# Editing an antibody against a PLP-dependent transferase

A cysteine at the end of a helix marks this site on a PLP-dependent transferase from Atopobiaceae, with a histidine and a proline following it into a loop. The binder was an antibody Fv, numbered sequentially along each chain. All structures and binding effects here came from computer prediction, and none was measured at the bench.

Target sequence, possibly a single domain: MADARYGSGLVPGGAGAGPLPSLEALGALSREMGSERWRLCSDVAQVVASYLACHPRVARVRYPGLREDALYGRASCELVGGFGPIVCYEDAATGEWHTLDLTDETDARAVIARLG

Starting antibody: VH: EVQLVESGPALVKPTQTLTLTCSFSGFSLDDPVGSISWIRQPPGKALEWLALIQTSLDIGYITYSSSLKTRLTISKDTSKSQVVLTMTNMDPVDTATYYCARSYAYQNNDDKAFNLWGRGTLVTVSS VL: QPVLTQPPSASGTPGQRVTISCSGSSSNIGRLAVSWYQQVPGTAPKLLIYGNSNRPSGVPDRFSGSKSATSASLAISGLQSEDEADYYCAAWDVGPDPSLVFGGGTKLTVL

The two are predicted to dock like this:
Amino acid sequence: MADARYGSGLVPGGAGAGPLPSLEALGALSREMGSERWRLCSDVAQVVASYLACHPRVARVRYPGLREDALYGRASCELVGGFGPIVCYEDAATGEWHTLDLTDETDARAVIARLG
Amino acid sequence: EVQLVESGPALVKPTQTLTLTCSFSGFSLDDPVGSISWIRQPPGKALEWLALIQTSLDIGYITYSSSLKTRLTISKDTSKSQVVLTMTNMDPVDTATYYCARSYAYQNNDDKAFNLWGRGTLVTVSS
Amino acid sequence: QPVLTQPPSASGTPGQRVTISCSGSSSNIGRLAVSWYQQVPGTAPKLLIYGNSNRPSGVPDRFSGSKSATSASLAISGLQSEDEADYYCAAWDVGPDPSLVFGGGTKLTVL
Repeated sequence: MADARYGSGLVPGGAGAGPLPSLEALGALSREMGSERWRLCSDVAQVVASYLACHPRVARVRYPGLREDALYGRASCELVGGFGPIVCYEDAATGEWHTLDLTDETDARAVIARLG
Repeated sequence: EVQLVESGPALVKPTQTLTLTCSFSGFSLDDPVGSISWIRQPPGKALEWLALIQTSLDIGYITYSSSLKTRLTISKDTSKSQVVLTMTNMDPVDTATYYCARSYAYQNNDDKAFNLWGRGTLVTVSS
Repeated sequence: QPVLTQPPSASGTPGQRVTISCSGSSSNIGRLAVSWYQQVPGTAPKLLIYGNSNRPSGVPDRFSGSKSATSASLAISGLQSEDEADYYCAAWDVGPDPSLVFGGGTKLTVL
């Protein structure tokens, strides 16, 4: 299983780019994946984002499924079956942002073990 | 309402292992990023953080005070709504009031504060 | 020796404004949020300020927090006798071993 934390900057930003894809892009991805794959990777991403949010080396986490994320309200209304496979986080020591693409991940515990 | 209650022995002899339990109860909301810490305070002295465990995940983040980490173990039993701290090789300098406290670990560090504290339990280490 | 440095004491008279400083470093206050706690002797600490400057529900707006560079400040305006307590700042430190650190505490006396 590929280490999702080493994914290259595969999350396109729109004008005024944030670290997450737009809700329109997430909706399109959901339709391409189909509901089963979308639900599975969304479940993994939800757990991974929650873990990172507690982690002291992580300054900020962006994931539409976190209640404090600016996209949560709109995402919970516009996305069906989950919030998708993309988690972004900021390293507290360096200020650098990292993007995790969890599209093919089925085991949140394995992802968390690689993240440390 | 959500409450935290510390329990454990009031008196421990030097070299013994201390086991403290933090029981949480009440009308808690699901908080996928919530955590419990242990903090102690020797009489008349400052607060000292000991350990943290993320309580909302089966495999949650755990971390310890660097100066005490070889003596500390934190664990949880979600079926009993409990967090347990074990501290080995107790010494009279470890005499303190021990608190458990809950924090919300949101998407940024601005929300990692201790918004709920137990009343504390005094542990005296003496022969 | 606490990682976060606070004055050991502060004082003021009712109605005045008092500030309590908290001095840290780039690995804590410089990168991460500060929280402040009030502790009336014999009781558990109570959260006053989180996220550098936010007040939880039930904390009067005469308590305010701020941060600049690696230092933080708690201000209490309209000082009242019930404000007599110990005050602690706290922040995560992301040095080699991440840990939560408290200041040494400030005893506030209301004269």

Initially, the heavy chain lay against the helix bearing target C54 and reached R60 and E68 with CDR-H3. The light chain covered target P56, R57 and the A92–T94 loop.

## 1. Light P96->G

Light P96->G left predicted affinity about level. The CDR-L3 proline had no steady contact, while glycine made a backbone hydrogen bond to target R57. Extra flexibility may have offset that gain. The starting design remained the running best.

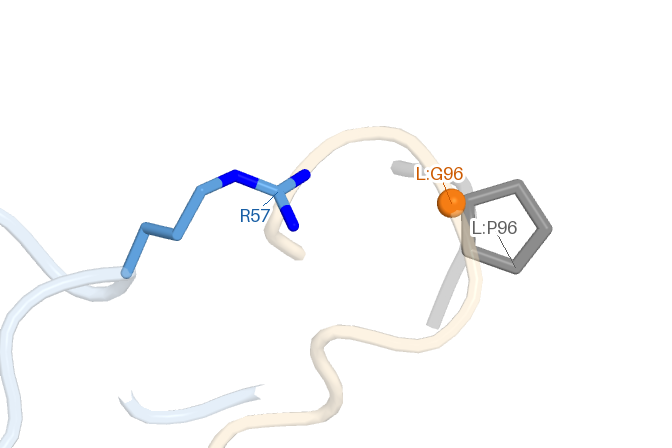
Light P96->G beside target R57, with the old side chain gray, the new one orange and target residues blue. These views use one predicted model apiece and draw its polar contacts as dashes; only those that persist from model to model count as bonds in the text.

## 2. Heavy P32->T

With heavy P32->T, predicted binding was again essentially unchanged. Either residue at this CDR-H1 position only grazed target S50. Light R31 gained a hydrogen bond to the target A92 backbone, but the edit was not kept.

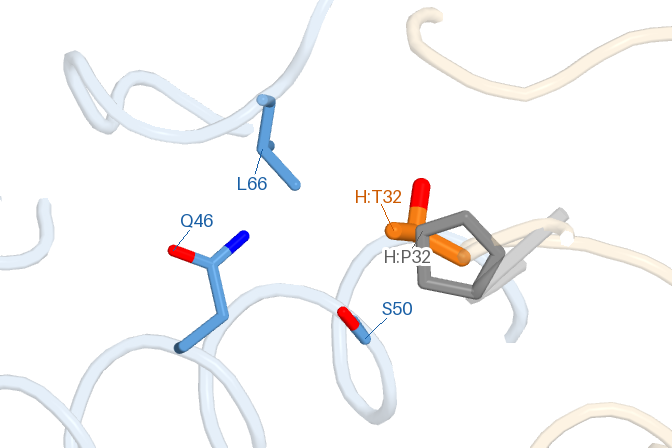
Heavy P32->T with target Q46, S50 and L66.

## 3. Heavy Y61->S

Heavy Y61->S gave a better predicted binder and became the running best. The CDR-H2 tyrosine had rested against target Y51, H55 and P56. Serine touched Y51 and C54, and heavy T63 now reached P56, suggesting that a smaller side chain let this strand settle closer.

Light R31 also shifted, trading contacts with target A93 and T94 for an E90 salt bridge and a hydrogen bond to the A92 backbone. Heavy K112 lost its bond to the target V58 backbone.

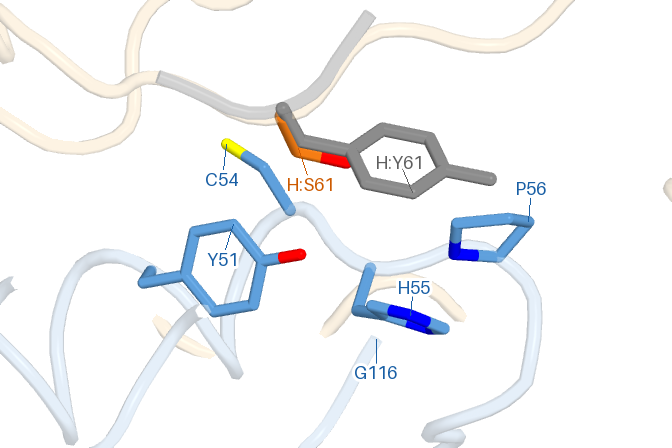
Heavy Y61->S among target Y51, C54, H55, P56 and G116.

## 4. Heavy V33->P

Predicted affinity fell sharply with heavy V33->P, and the edit was dropped. Valine had brushed target S50, A53 and C54, whereas proline leaned on S50. Heavy K112 even gained hydrogen bonds to the target H55 and V58 backbone, so the contacts offered no clear explanation.

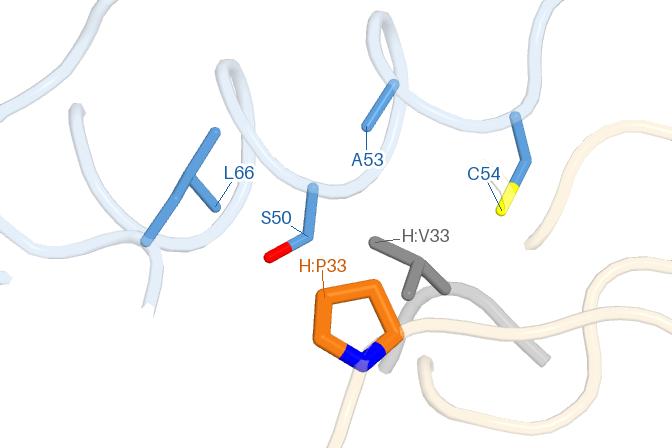
Heavy V33->P near target S50, A53, C54 and L66.

## 5. Light R31->L

The light R31->L mutant was a much poorer predicted binder and was discarded. The CDR-L1 arginine had paired with target E90 and hydrogen-bonded to the A92 backbone. Leucine's side chain can do neither, which plausibly mattered, although the mutant could not be placed reliably on the target.

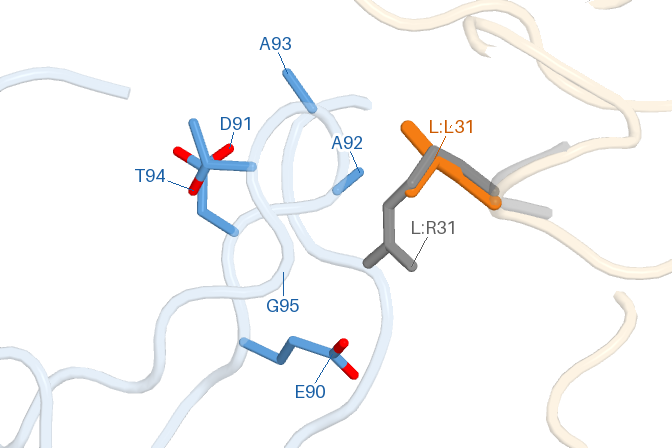
Light R31->L, overlaid on the earlier design's pose, beside target E90 through G95.

## 6. Light P98->L

Light P98->L also lowered predicted affinity greatly, leaving the running best unchanged. Proline had nestled against target P56 and R57, while the leucine mutant's position was uncertain. The compact ring may have both fitted this surface and held CDR-L3 in shape.

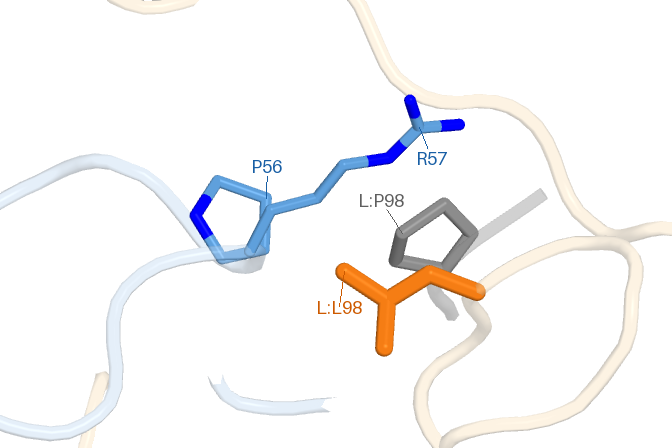
Light P98->L next to target P56 and R57.

## 7. Heavy I59->M/light V94->M

Heavy I59->M/light V94->M made a poorer predicted binder, and neither edit was kept. Heavy M59 retained the contact with target R109 and added I112. Light M94 retained target A92 and A93 and added R57. Meanwhile, light R31 lost its bond to the A92 backbone. The longer, more flexible side chains may have cost more than their reach earned, but neither could be blamed individually.

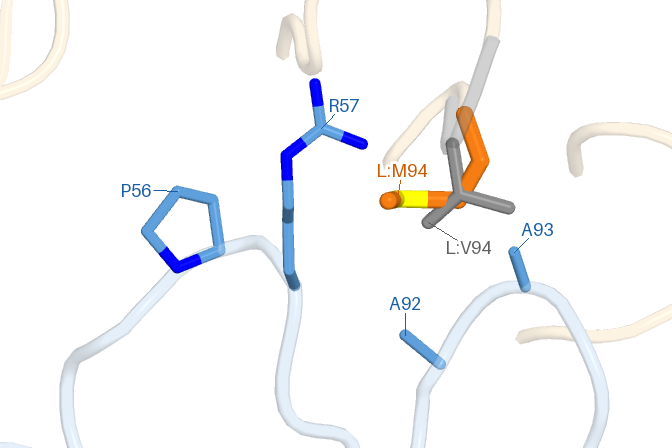
Light V94->M with target P56, R57, A92 and A93.

## 8. Heavy N108->Y

Heavy N108->Y was rejected, with far lower predicted affinity. The CDR-H3 asparagine had lain against target R60, and no dependable arrangement emerged for the tyrosine mutant. The ring may have been too bulky beside that strand.

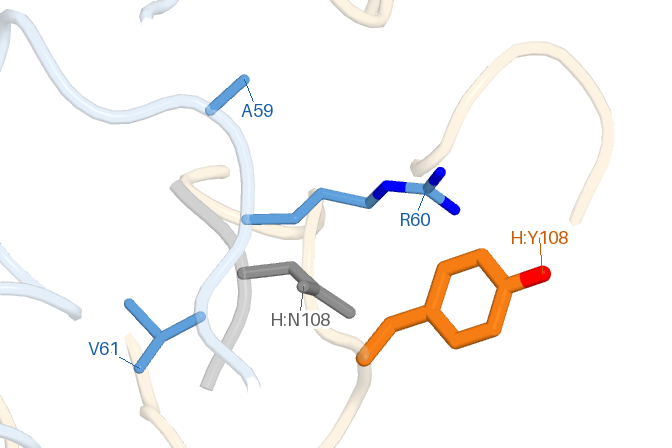
Heavy N108->Y, superimposed on the earlier design's pose, near target A59, R60 and V61.

## 9. Heavy S56->N

Predicted affinity rose with heavy S56->N, making this mutant the running best. Neither residue at this CDR-H2 position touched the target consistently, and heavy Y106 lost its packing against target E68. The contacts did not explain the gain, though an effect on loop shape was possible.

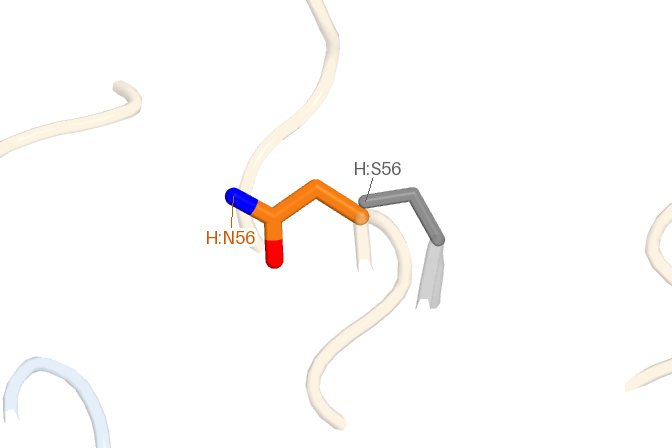
Heavy S56->N, with no target residue near enough to draw.

## 10. Heavy N109->Q

Heavy N109->Q was a poorer predicted binder and was set aside. Asparagine had hydrogen-bonded to the backbone of target H55 and V58. Glutamine kept the main-chain bond to A59 but merely rested against V58 and A59. Its extra methylene probably carried the amide out of register with the loop.

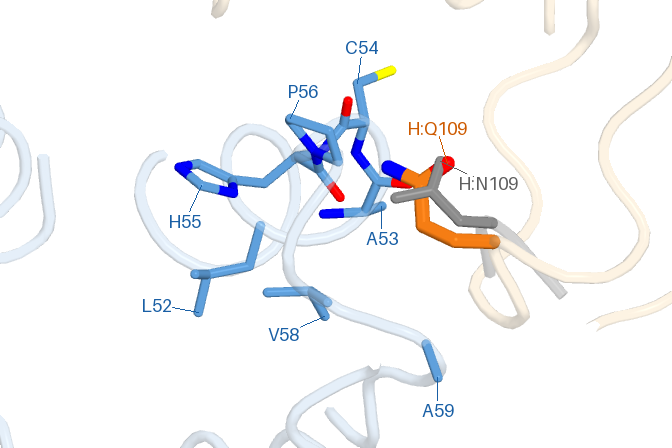
Heavy N109->Q against the target stretch from L52 to A59.

## 11. Heavy Q107->D

Predicted affinity was far lower after heavy Q107->D, so it was not retained. Glutamine had packed against target E68, which aspartate scarcely reached. A shorter, negative side chain was probably unwelcome beside acidic E68 and D69. Its neighbors changed too: heavy N108 lost a hydrogen bond to the target V61 backbone, and heavy N109 lost those to H55 and V58.

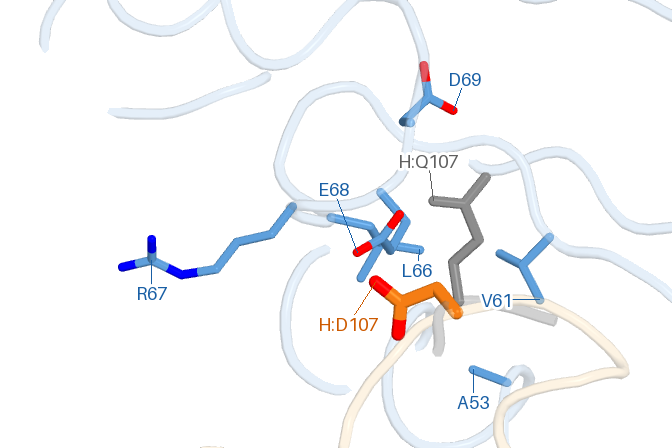
Heavy Q107->D near target A53, V61 and L66 through D69.

## 12. Heavy Q107->D/N109->Q

Combining the edits as heavy Q107->D/N109->Q produced a much poorer predicted binder, also discarded. Aspartate again only skimmed target E68. Heavy Q109 lacked the asparagine's hydrogen bonds, including the main-chain link to A59, and just grazed A59 and R60. Heavy S61 and N108 lost their packing on target C54 and R60, respectively. Neither edit rescued the other.

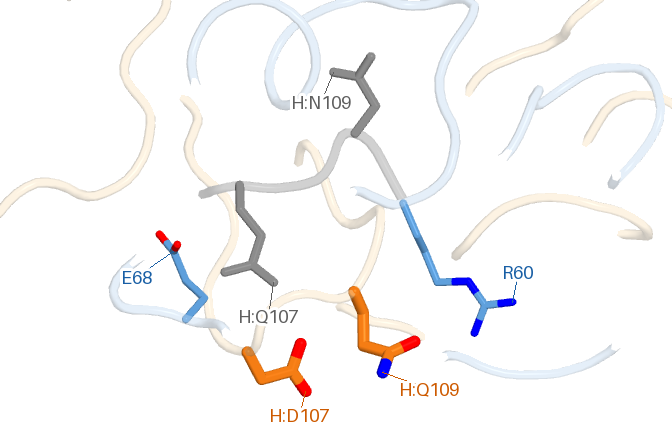
Heavy Q107->D/N109->Q with target R60 and E68, the old binder overlaid on the new pose.

## 13. Heavy S61->Y/N108->G

Heavy S61->Y/N108->G cut predicted affinity steeply, and the running best stood. Tyrosine returned to target Y51, H55 and P56, but serine's packing and backbone hydrogen bond at C54 disappeared, as did heavy T63's contact with P56. Glycine gave up asparagine's contacts with target R60 and V61, and heavy N109 lost its bonds to H55 and V58. The third mutant suggested that restoring tyrosine contributed, while glycine's share remained unknown.

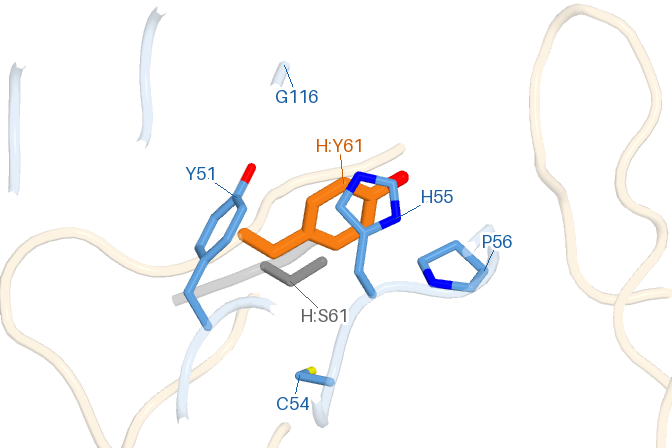
Heavy S61->Y among target Y51, C54, H55, P56 and G116.

## 14. Heavy V33->P/Y106->G

Heavy V33->P/Y106->G was a better predicted binder and became the running best. Position 33 had no steady target contact before or after. Heavy Y106 had only brushed target E68, whereas glycine formed a backbone-to-backbone hydrogen bond with A53. Heavy Y104 now packed against and hydrogen-bonded to E68, and heavy A105 met C54, while heavy N108 released R60 and V61.

Removing the ring plausibly let CDR-H3 approach the helix. Still, glycine was never tested alone, and proline had hurt in an earlier background, so the credit belonged to the pair.

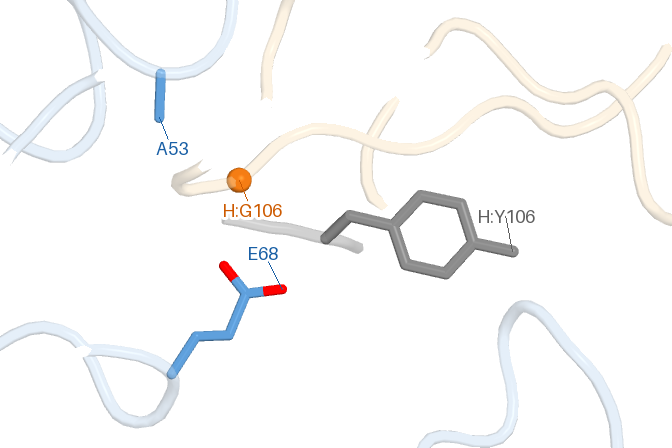
Heavy Y106->G beside target A53 and E68.

## The overall best design

The last mutant was the overall best, carrying heavy V33->P/S56->N/Y61->S/Y106->G. It was a far better predicted binder than the start, with a confidently modelled interface.

Final sequence: VH: EVQLVESGPALVKPTQTLTLTCSFSGFSLDDPPGSISWIRQPPGKALEWLALIQTNLDIGSITYSSSLKTRLTISKDTSKSQVVLTMTNMDPVDTATYYCARSYAGQNNDDKAFNLWGRGTLVTVSS VL: QPVLTQPPSASGTPGQRVTISCSGSSSNIGRLAVSWYQQVPGTAPKLLIYGNSNRPSGVPDRFSGSKSATSASLAISGLQSEDEADYYCAAWDVGPDPSLVFGGGTKLTVL

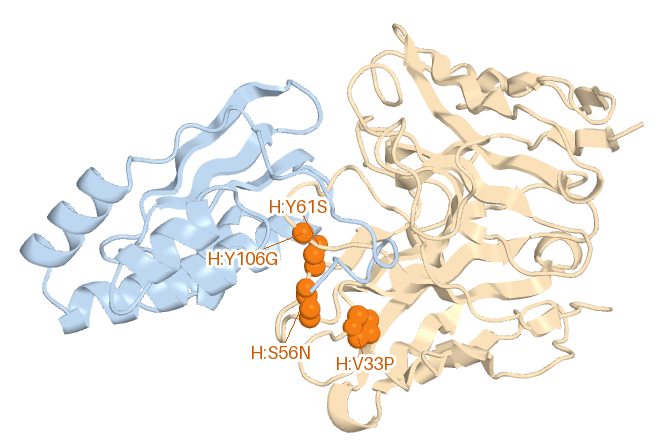
The final complex, with the target pale blue, the binder pale orange and side chains differing from the start as orange spheres.

## What this target wants

The predictions favored a close fit to the target's exposed backbone from A53 to V61. That meant a small serine at heavy 61 beside C54, the short amide of heavy N109 at H55 and V58, and heavy G106 against A53, in company with heavy P33. Heavy N56 helped without a steady contact.

Neutral polar side chains, heavy Y104 and Q107, suited the acidic E68–D69 loop, while heavy D110 paired with target R60. On the light chain, the predictions favored R31 for hydrogen bonding to the A92–T94 loop and compact P98 against P56 and R57.

They disfavored a negative charge at heavy 107, tyrosine at heavy 61 or 108, a longer amide at heavy 109, leucine at light 31 or 98, and paired methionines at heavy 59 and light 94.